# Designing a minibinder against a fungal lactoylglutathione lyase

The target is lactoylglutathione lyase from Agaricomycetes, an enzyme that helps detoxify methylglyoxal; the sequence here may be just one domain.

Target sequence: MSLNRFLLNAFQVRRAPTLQRTFHSTTLATMPRTAATESFKFNHTMIRIKDPKLSLPFYMDTLGMDLVSEQNMGDFTLYFLAFNYDGIASLPAEQKAKARFNREGILELTHNHGTESDPNFQGYANGNSEPGRGFGHIAITVNNIEEACARFESLGVPFKKRLTDGKMRHIAFILDPDGYWVEVVPQSLSL

The binder is a 64-residue miniprotein.

Starting design: PKSIEDLSPEELSAVLVIFRMIVKYKVDPKHPYFKNFLKTPAGKKLIEILKADPGNKEKLKKMI

Modelled complex:
């Protein structure tokens, strides 16, 4: 009997005679996801950007995300970006607007109008500098990290950490136009 | 390098991304964001190509 069959048999769940199952767990830690939270999704992360003329081509052309919604709110504009692995970018506008709340992995860019042209605005803090460290970074997974990093080099994308830097040789950090860190990780790590 | 044909496919791809930022998104070509790109082989070749023949700029505009 394979280990996988053994584990499946050990964790079956069964209920009363309505064909439901009772799950047995003898060695596993508690599972925090329940019926009450089963529908929850990590829908998006928001970052503030100084200039969408730089940020949009970075996330769209350099990283390959699609713009799935743009909303002008008067004093600011929201840009919702996503990788198009589920076909969201091809949906009609009304369906696209609904679909973006029914998935994970959306990046929200908030552009407060005027930040791109204000000579007194020094940029947004990113939480990776003293004083006041806080929010660190977002991350993307790539199939081939050597090829991805070589492409970023050829585009002149600034690195916070190259593959050859430091102890963690299996990941990289690049910088977006606001200096936010974007971690680049491979789909499978070889330790 | 004197023409766009002197760029490798990878170098041309990088040049076109940067050219889109400047031409379509109207980013100032002197913006500090381009500093790293100008140090790359593609960036250095772009400068030489644009110096060699002003027509190369118009060719690049047609490719984006």
């Amino acid at each position: 009997m394979s280990l996988n069959r053994f584990l499946l048999n050990a964790f079956q769940v069964r209920r009363a005679p309505t064909l439901q199952r009772t799950f047995h767990s003898t060695t596993l830690a508690t599972m925090p996801r329940t019926a009450a939270t089963e529908s929850f999704k990590f829908n998006h992360t928001m970052i503030r950007i100084k200039d969408p003329k730089l940020s949009l081509p970075f996330y769209m052309d350099t990283l390959g995300m699609d713009l799935v919604s743009e909303q002008n709110m008067g004093d600011f504009t929201l840009y919702f970006l996503a990788f198009n692995y589920d076909g969201i970018a091809s949906l009609p506008a009304e369906q696209k607007a609904k679909a973006r709340f029914n998935r994970e992995g959306i990046l929200e860019l908030t552009h407060n109008h005027g930040t791109e042209s204000d000579p007194n605005f020094q940029g947004y803090a990113n939480g990776n500098s003293e004083p006041g460290r806080g929010f660190g970074h977002i991350a993307i997974t790539v199939n081939n990290i050597e090829e991805a990093c070589a492409r970023f080099e050829s585009l002149g994308v600034p690195f916070k950490k190259r593959l050859t830097d430091g102890k963690m040789r299996h990941i990289a950090f690049i910088l977006d136009p606001d200096g936010y860190w974007v971690e680049v990780v491979p789909q499978s790590l070889s330790l | 390098p004197k023409s766009i044909e002197d760029l490798s496919p990878e170098e041309l791809s990088a040049v076109l991304v940067i050219f889109r930022m400047i031409v379509k998104y109207k980013v100032d070509p002197k913006h500090p964001y381009f500093k790293n790109f100008l140090k790359t082989p593609a960036g250095k070749k772009l400068i030489e190509i644009l110096k060699a023949d002003p027509g190369n700029k118009e060719k690049l505009k047609k490719m984006i």

The target site combines a helical stretch from K53 to T62, another from R151 to L155, the loop G156 to P158, and strand residues L175 and D176 with the adjoining P177. The starting binder meets it with its first two helices and neighbouring loops.

All structures and binding outcomes here come from computation, not experiment. Each round mutates the incumbent, the best design so far, and is judged against it. Mutated positions always belong to the binder.

## Round 1: Positions 17 and 40

What follows from V to F at position 17, in helix 1, with T to V at loop position 40?

Result: The variant is predicted to bind far more weakly. In the incumbent, V17 rests against target D61 and L155, and T40 against S154. The variant cannot be placed reliably. Phenylalanine may be too bulky here, but either mutation could be responsible.

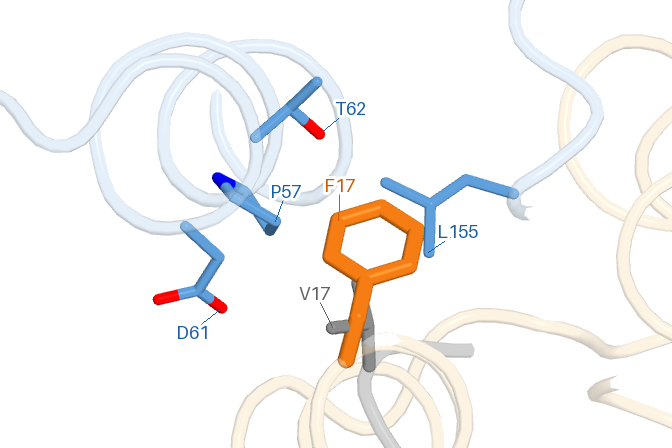
V to F at position 17 near target P57, D61, T62 and L155, with the old side chain gray, the new one orange and target residues blue. Each close-up shows one of several predicted models, with close polar atoms joined by dashes; the text goes by what most predictions agree on, which may be fewer bonds.

## Round 2: Positions 33 and 36

How does helix 2 take Y to F at position 33 and N to D at position 36?

Result: The pair is predicted to impair binding severely. Y33 originally meets target L54 and P177, and N36 meets G156; the variant's placement is uncertain. Either the missing hydroxyl or the added negative charge might be the cause.

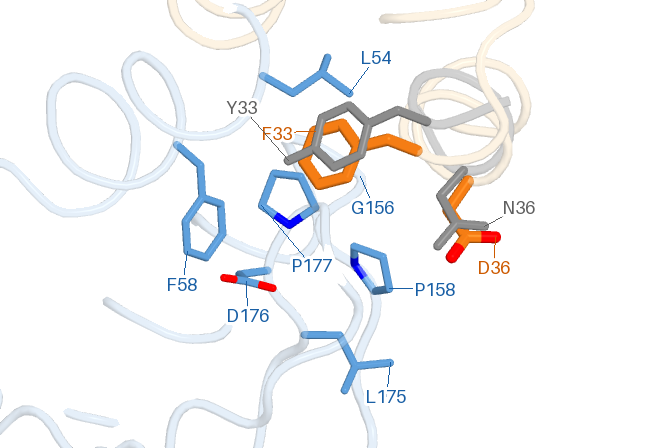
Y to F at position 33 and N to D at position 36, near target L54, G156 and P177.

## Round 3: Positions 36 and 40

What about N to S at position 36 with T to H at position 40?

Result: Much weaker binding is predicted. The original residues lie against target G156 and S154, respectively, and no dependable arrangement emerges for their replacements. Histidine might crowd the end of the target helix, though the shorter serine could also matter.

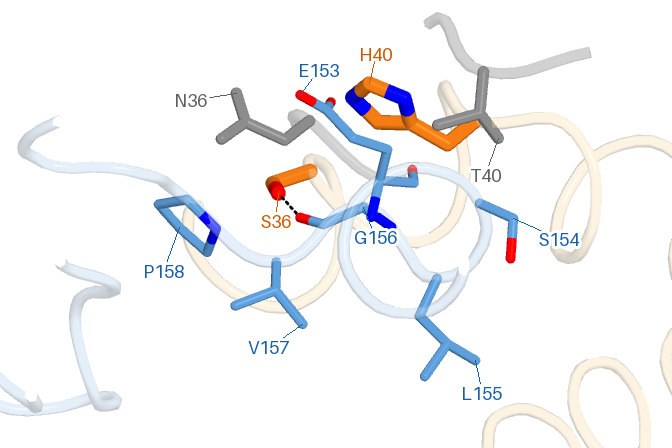
N to S at position 36 and T to H at position 40, near target S154, L155 and G156.

## Round 4: Position 13

Does S to A at position 13, in helix 1, make a difference?

Result: Predicted binding is essentially unchanged. Neither side chain keeps in contact with the target, which probably explains the indifference. The starting design remains the incumbent.

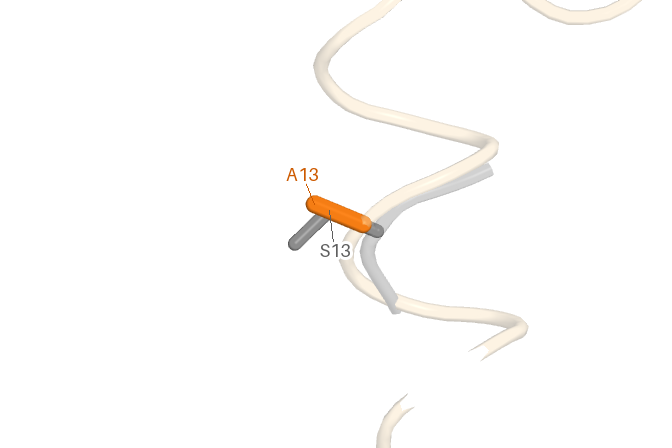
S to A at position 13, with no target residue close enough to show.

## Round 5: Positions 14 and 37

What comes of A to K at position 14, in helix 1, and F to Y at position 37, in helix 2?

Result: This design is predicted to bind far more tightly and becomes the incumbent. Both positions keep their contact with target L155. K14 also reaches S154 and hydrogen-bonds to it, while Y37 hydrogen-bonds to T62. Binder Y33 gains contact with target P158 and D176, plus a hydrogen bond to the L175 backbone.

Both new side chains offer carbon surface for the leucine and a polar tip for its neighbours. That plausibly explains the gain, though their shares cannot be separated.

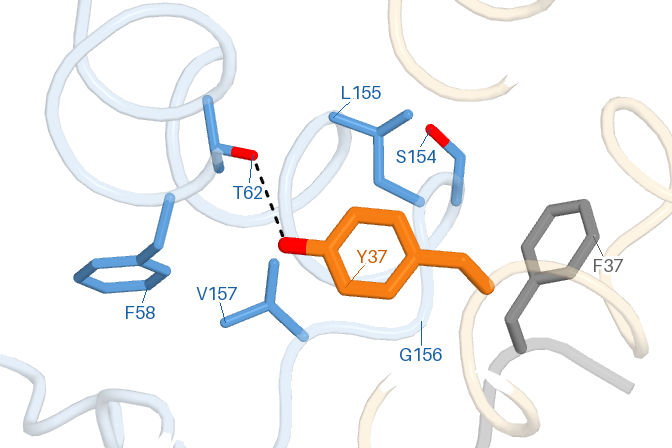
F to Y at position 37, near target F58, T62 and L155.

## Round 6: Positions 21 and 26

How do M to I at position 21, in helix 1, and K to E at loop position 26 fare?

Result: They are predicted to weaken binding greatly. M21 sits against target P57, which I21 only grazes, and E26 loses the faint contact of K26 with target K53. New contacts appear, including a hydrogen bond from binder Y25 to target D61, but Y25 leaves L56 and Y37 loses its bond to T62. The interface seems to shift unfavorably, through either mutation or both.

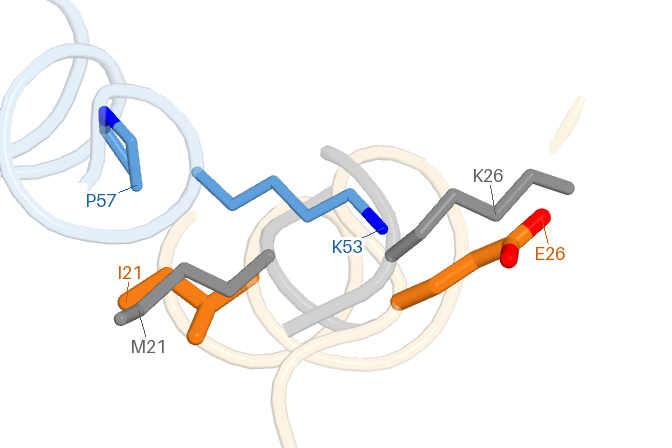
M to I at position 21 and K to E at position 26, near target K53 and P57.

## Round 7: Position 31

What does H to W at loop position 31 do?

Result: It is predicted to impair binding sharply. H31 leans on target L54, whereas the tryptophan variant has no reliable placement. The larger ring system may not fit, or may distort the binder's loop.

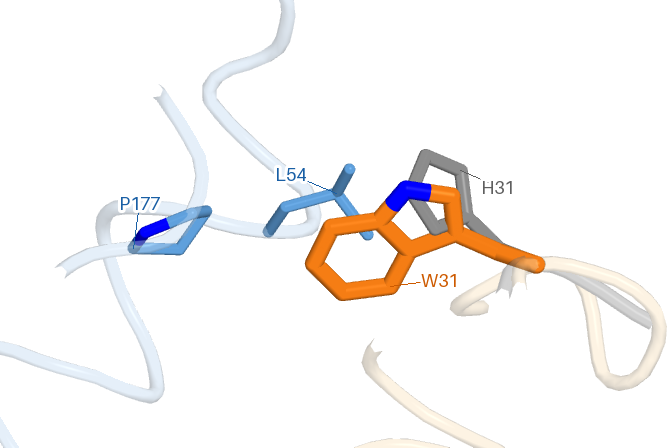
H to W at position 31, near target L54 and P177.

## Round 8: Positions 25 and 31

And Y to I at position 25, in helix 1, with H to F at position 31?

Result: The binder is expected to bind much more weakly. Y25 normally covers target L56 and P57, and H31 touches L54; the variant's contacts are uncertain. Isoleucine lacks tyrosine's broad face, and phenylalanine lacks histidine's polar nitrogens. Either loss could count.

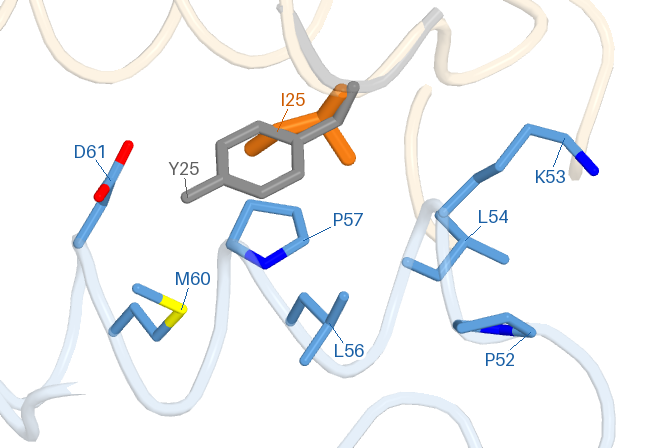
Y to I at position 25, with the variant overlaid on the earlier design's pose, near target L56 and P57.

## Round 9: Positions 14 and 37

What happens with K to R at position 14 and Y to Q at position 37?

Result: The variant is predicted to bind more weakly. R14 reproduces lysine's contacts with target S154 and L155. Q37 trades tyrosine's T62 bond and L155 packing for a hydrogen bond to the L155 backbone. Binder T40 gains a bond to the S154 backbone, but Y33 lets go of target L175 and D176. The lost ring looks the likelier cause, although arginine is not tested alone.

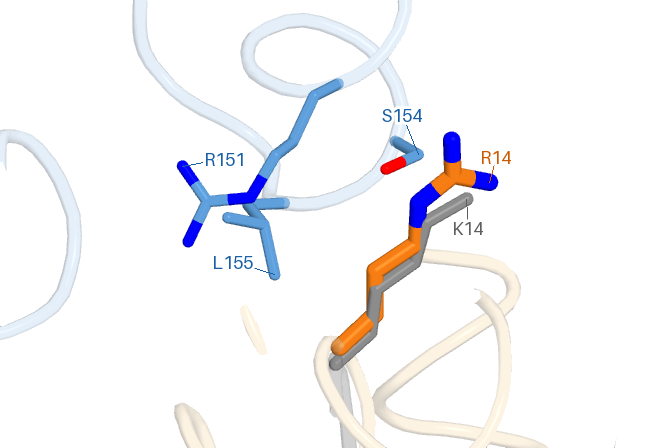
K to R at position 14, near target R151, S154 and L155.

## Round 10: Position 37

How does Y to V at position 37 fare by itself?

Result: A large drop in binding is predicted. Valine only brushes target L155 and cannot hydrogen-bond to T62, and binder Y33 again loses its bond to the L175 backbone. Hydrophobicity alone appears insufficient; reach and a polar tip probably matter too.

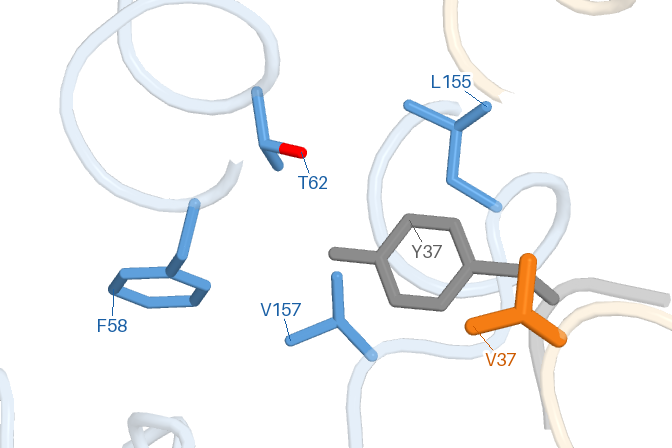
Y to V at position 37, near target F58, T62 and L155.

## Round 11: Positions 26 and 34

What is the effect of K to R at position 26 with F to E at position 34, in helix 2?

Result: Together they are predicted to impair binding heavily. K26 and F34 only skim target K53 and L54, respectively, yet the variant finds no dependable position. Those light contacts explain little. Perhaps F34 supports the binder's own fold, which a charge would disturb.

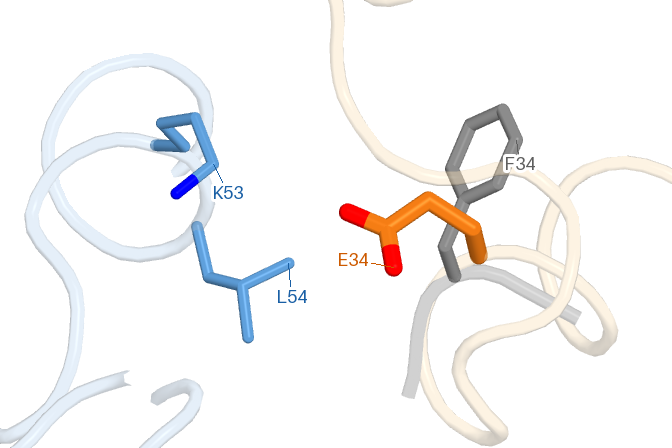
F to E at position 34, near target K53 and L54.

## Round 12: Positions 34 and 36

What if helix 2 receives F to Y at position 34 and N to W at position 36?

Result: Binding is predicted to be far weaker. Y34 settles against target L54 and hydrogen-bonds to the backbone of L54 and F58, while W36 loses asparagine's contact with G156. Binder Y33 gains packing with L175, but M21 leaves target P57, V27 leaves L54, and Y37 loses its T62 bond. The new bonds apparently fail to repay the wider disruption.

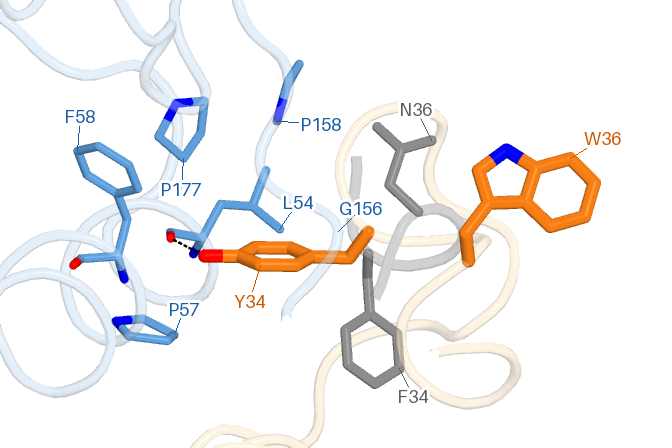
F to Y at position 34 and N to W at position 36, near target L54, F58 and G156.

## Round 13: Positions 20 and 25

How does helix 1 respond to R to K at position 20 and Y to E at position 25?

Result: This pairing is predicted to bind much more weakly. R20 forms a salt bridge with target D61, and Y25 covers L56 and P57; the variant cannot be positioned with confidence. Lysine keeps the charge but has less reach, while glutamate seems ill suited to a nonpolar patch near D61.

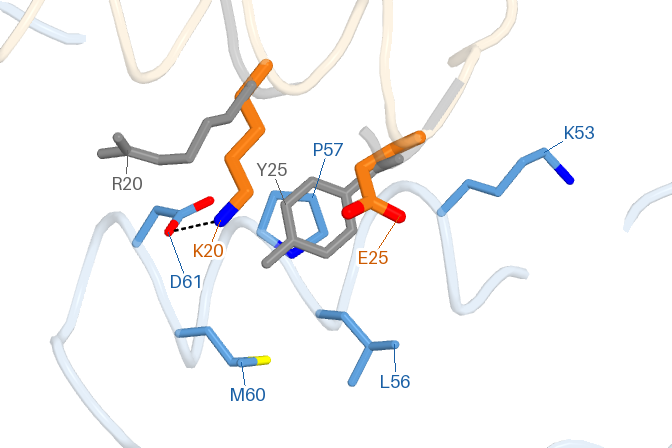
R to K at position 20 and Y to E at position 25, near target L56, P57 and D61.

## Round 14: Positions 36 and 37

What do N to V at position 36 and Y to V at position 37 do together?

Result: They are predicted to impair binding greatly. The valines make only glancing contact with target G156 and L155, the T62 bond disappears, and binder Y33 loses P158, L175 and D176. V37 alone causes a large predicted loss in round 10, so the role of V36 is unclear.

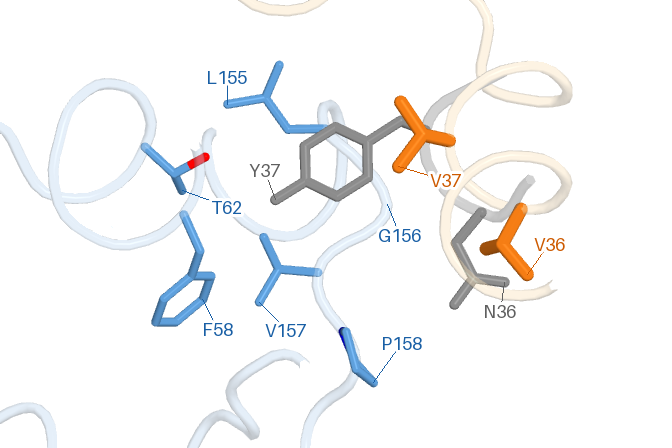
N to V at position 36 and Y to V at position 37, near target T62, L155 and G156.

## Round 15: Positions 22 and 30

Where do I to L at position 22, in helix 1, and K to D at loop position 30 lead?

Result: The pair is predicted to improve binding, giving a new incumbent. Neither position consistently touches the target, before or after, so contacts do not explain the gain. A steadier binder helix or loop is one possibility.

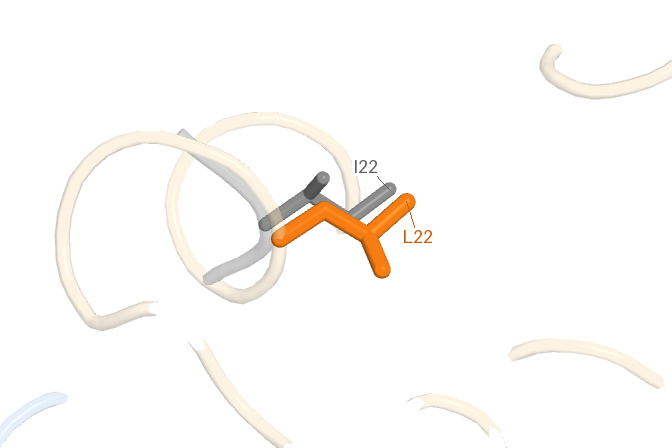
I to L at position 22, with no target residue close enough to show.

## Round 16: Position 40

What does T to G at position 40 bring?

Result: The design is predicted to bind far more tightly and takes over as incumbent. T40 rests against target S154 and L155, whereas G40 only grazes S154 and G156. Its neighbours gain: binder P41 meets S154, A42 forms a backbone-to-backbone hydrogen bond with S154, and Y37 reaches V157, although Y33 leaves L54. Removing the side chain probably lets the backbone approach more closely, consistent with the poor showing of the variants carrying valine or histidine here.

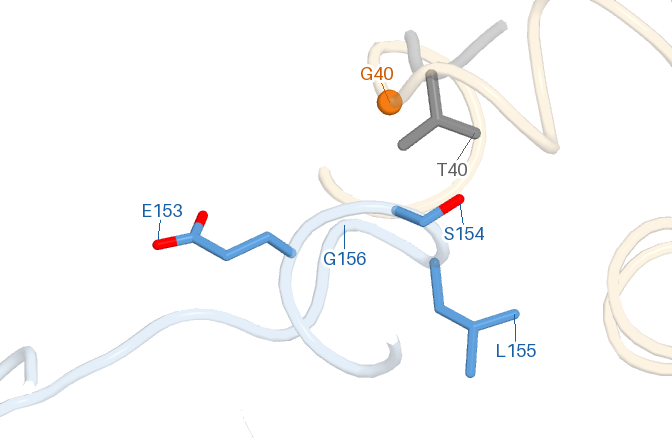
T to G at position 40, near target S154, L155 and G156.

## What this target wants from a binder

The best design overall comes from round 16 and carries K14, L22, D30, Y37 and G40. It is predicted to bind far more tightly than the start, with a confidently modelled interface.

Final design: PKSIEDLSPEELSKVLVIFRMLVKYKVDPDHPYFKNYLKGPAGKKLIEILKADPGNKEKLKKMI

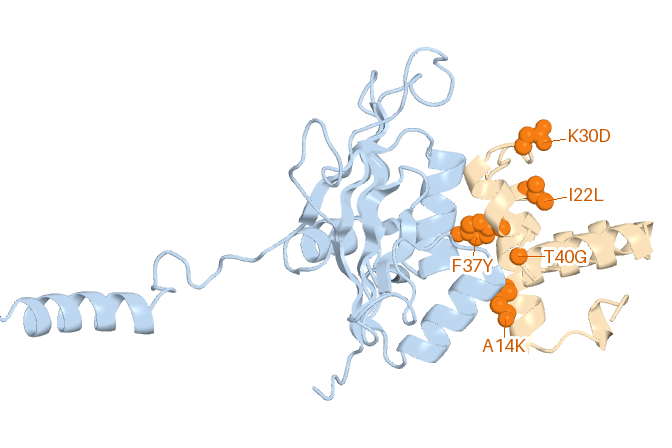
The final complex, with the target pale blue, the binder pale orange and side chains that differ from the start as orange spheres.

The predictions favor surrounding target L155 with carbon surface, here from binder K14, V17, I18, Y37 and A42, while satisfying nearby polar groups. That means a long, polar-tipped residue at position 14 for target S154, tyrosine at 37 for T62, and glycine at 40, which appears to let helix 3 reach S154.

Elsewhere, they favor keeping binder R20 paired with target D61, M21 and Y25 over the L56 and P57 patch, V27 and H31 against L54, and Y33 beside P158 and L175 to P177. Much of this rests on paired mutations, so individual requirements remain tentative.

The clearest things to avoid are valine at position 37 and tryptophan at 31. Replacing F34 or N36 also fares poorly in every combination tried. A new hydrogen bond is no guarantee of better predicted binding when established contacts are lost along the way.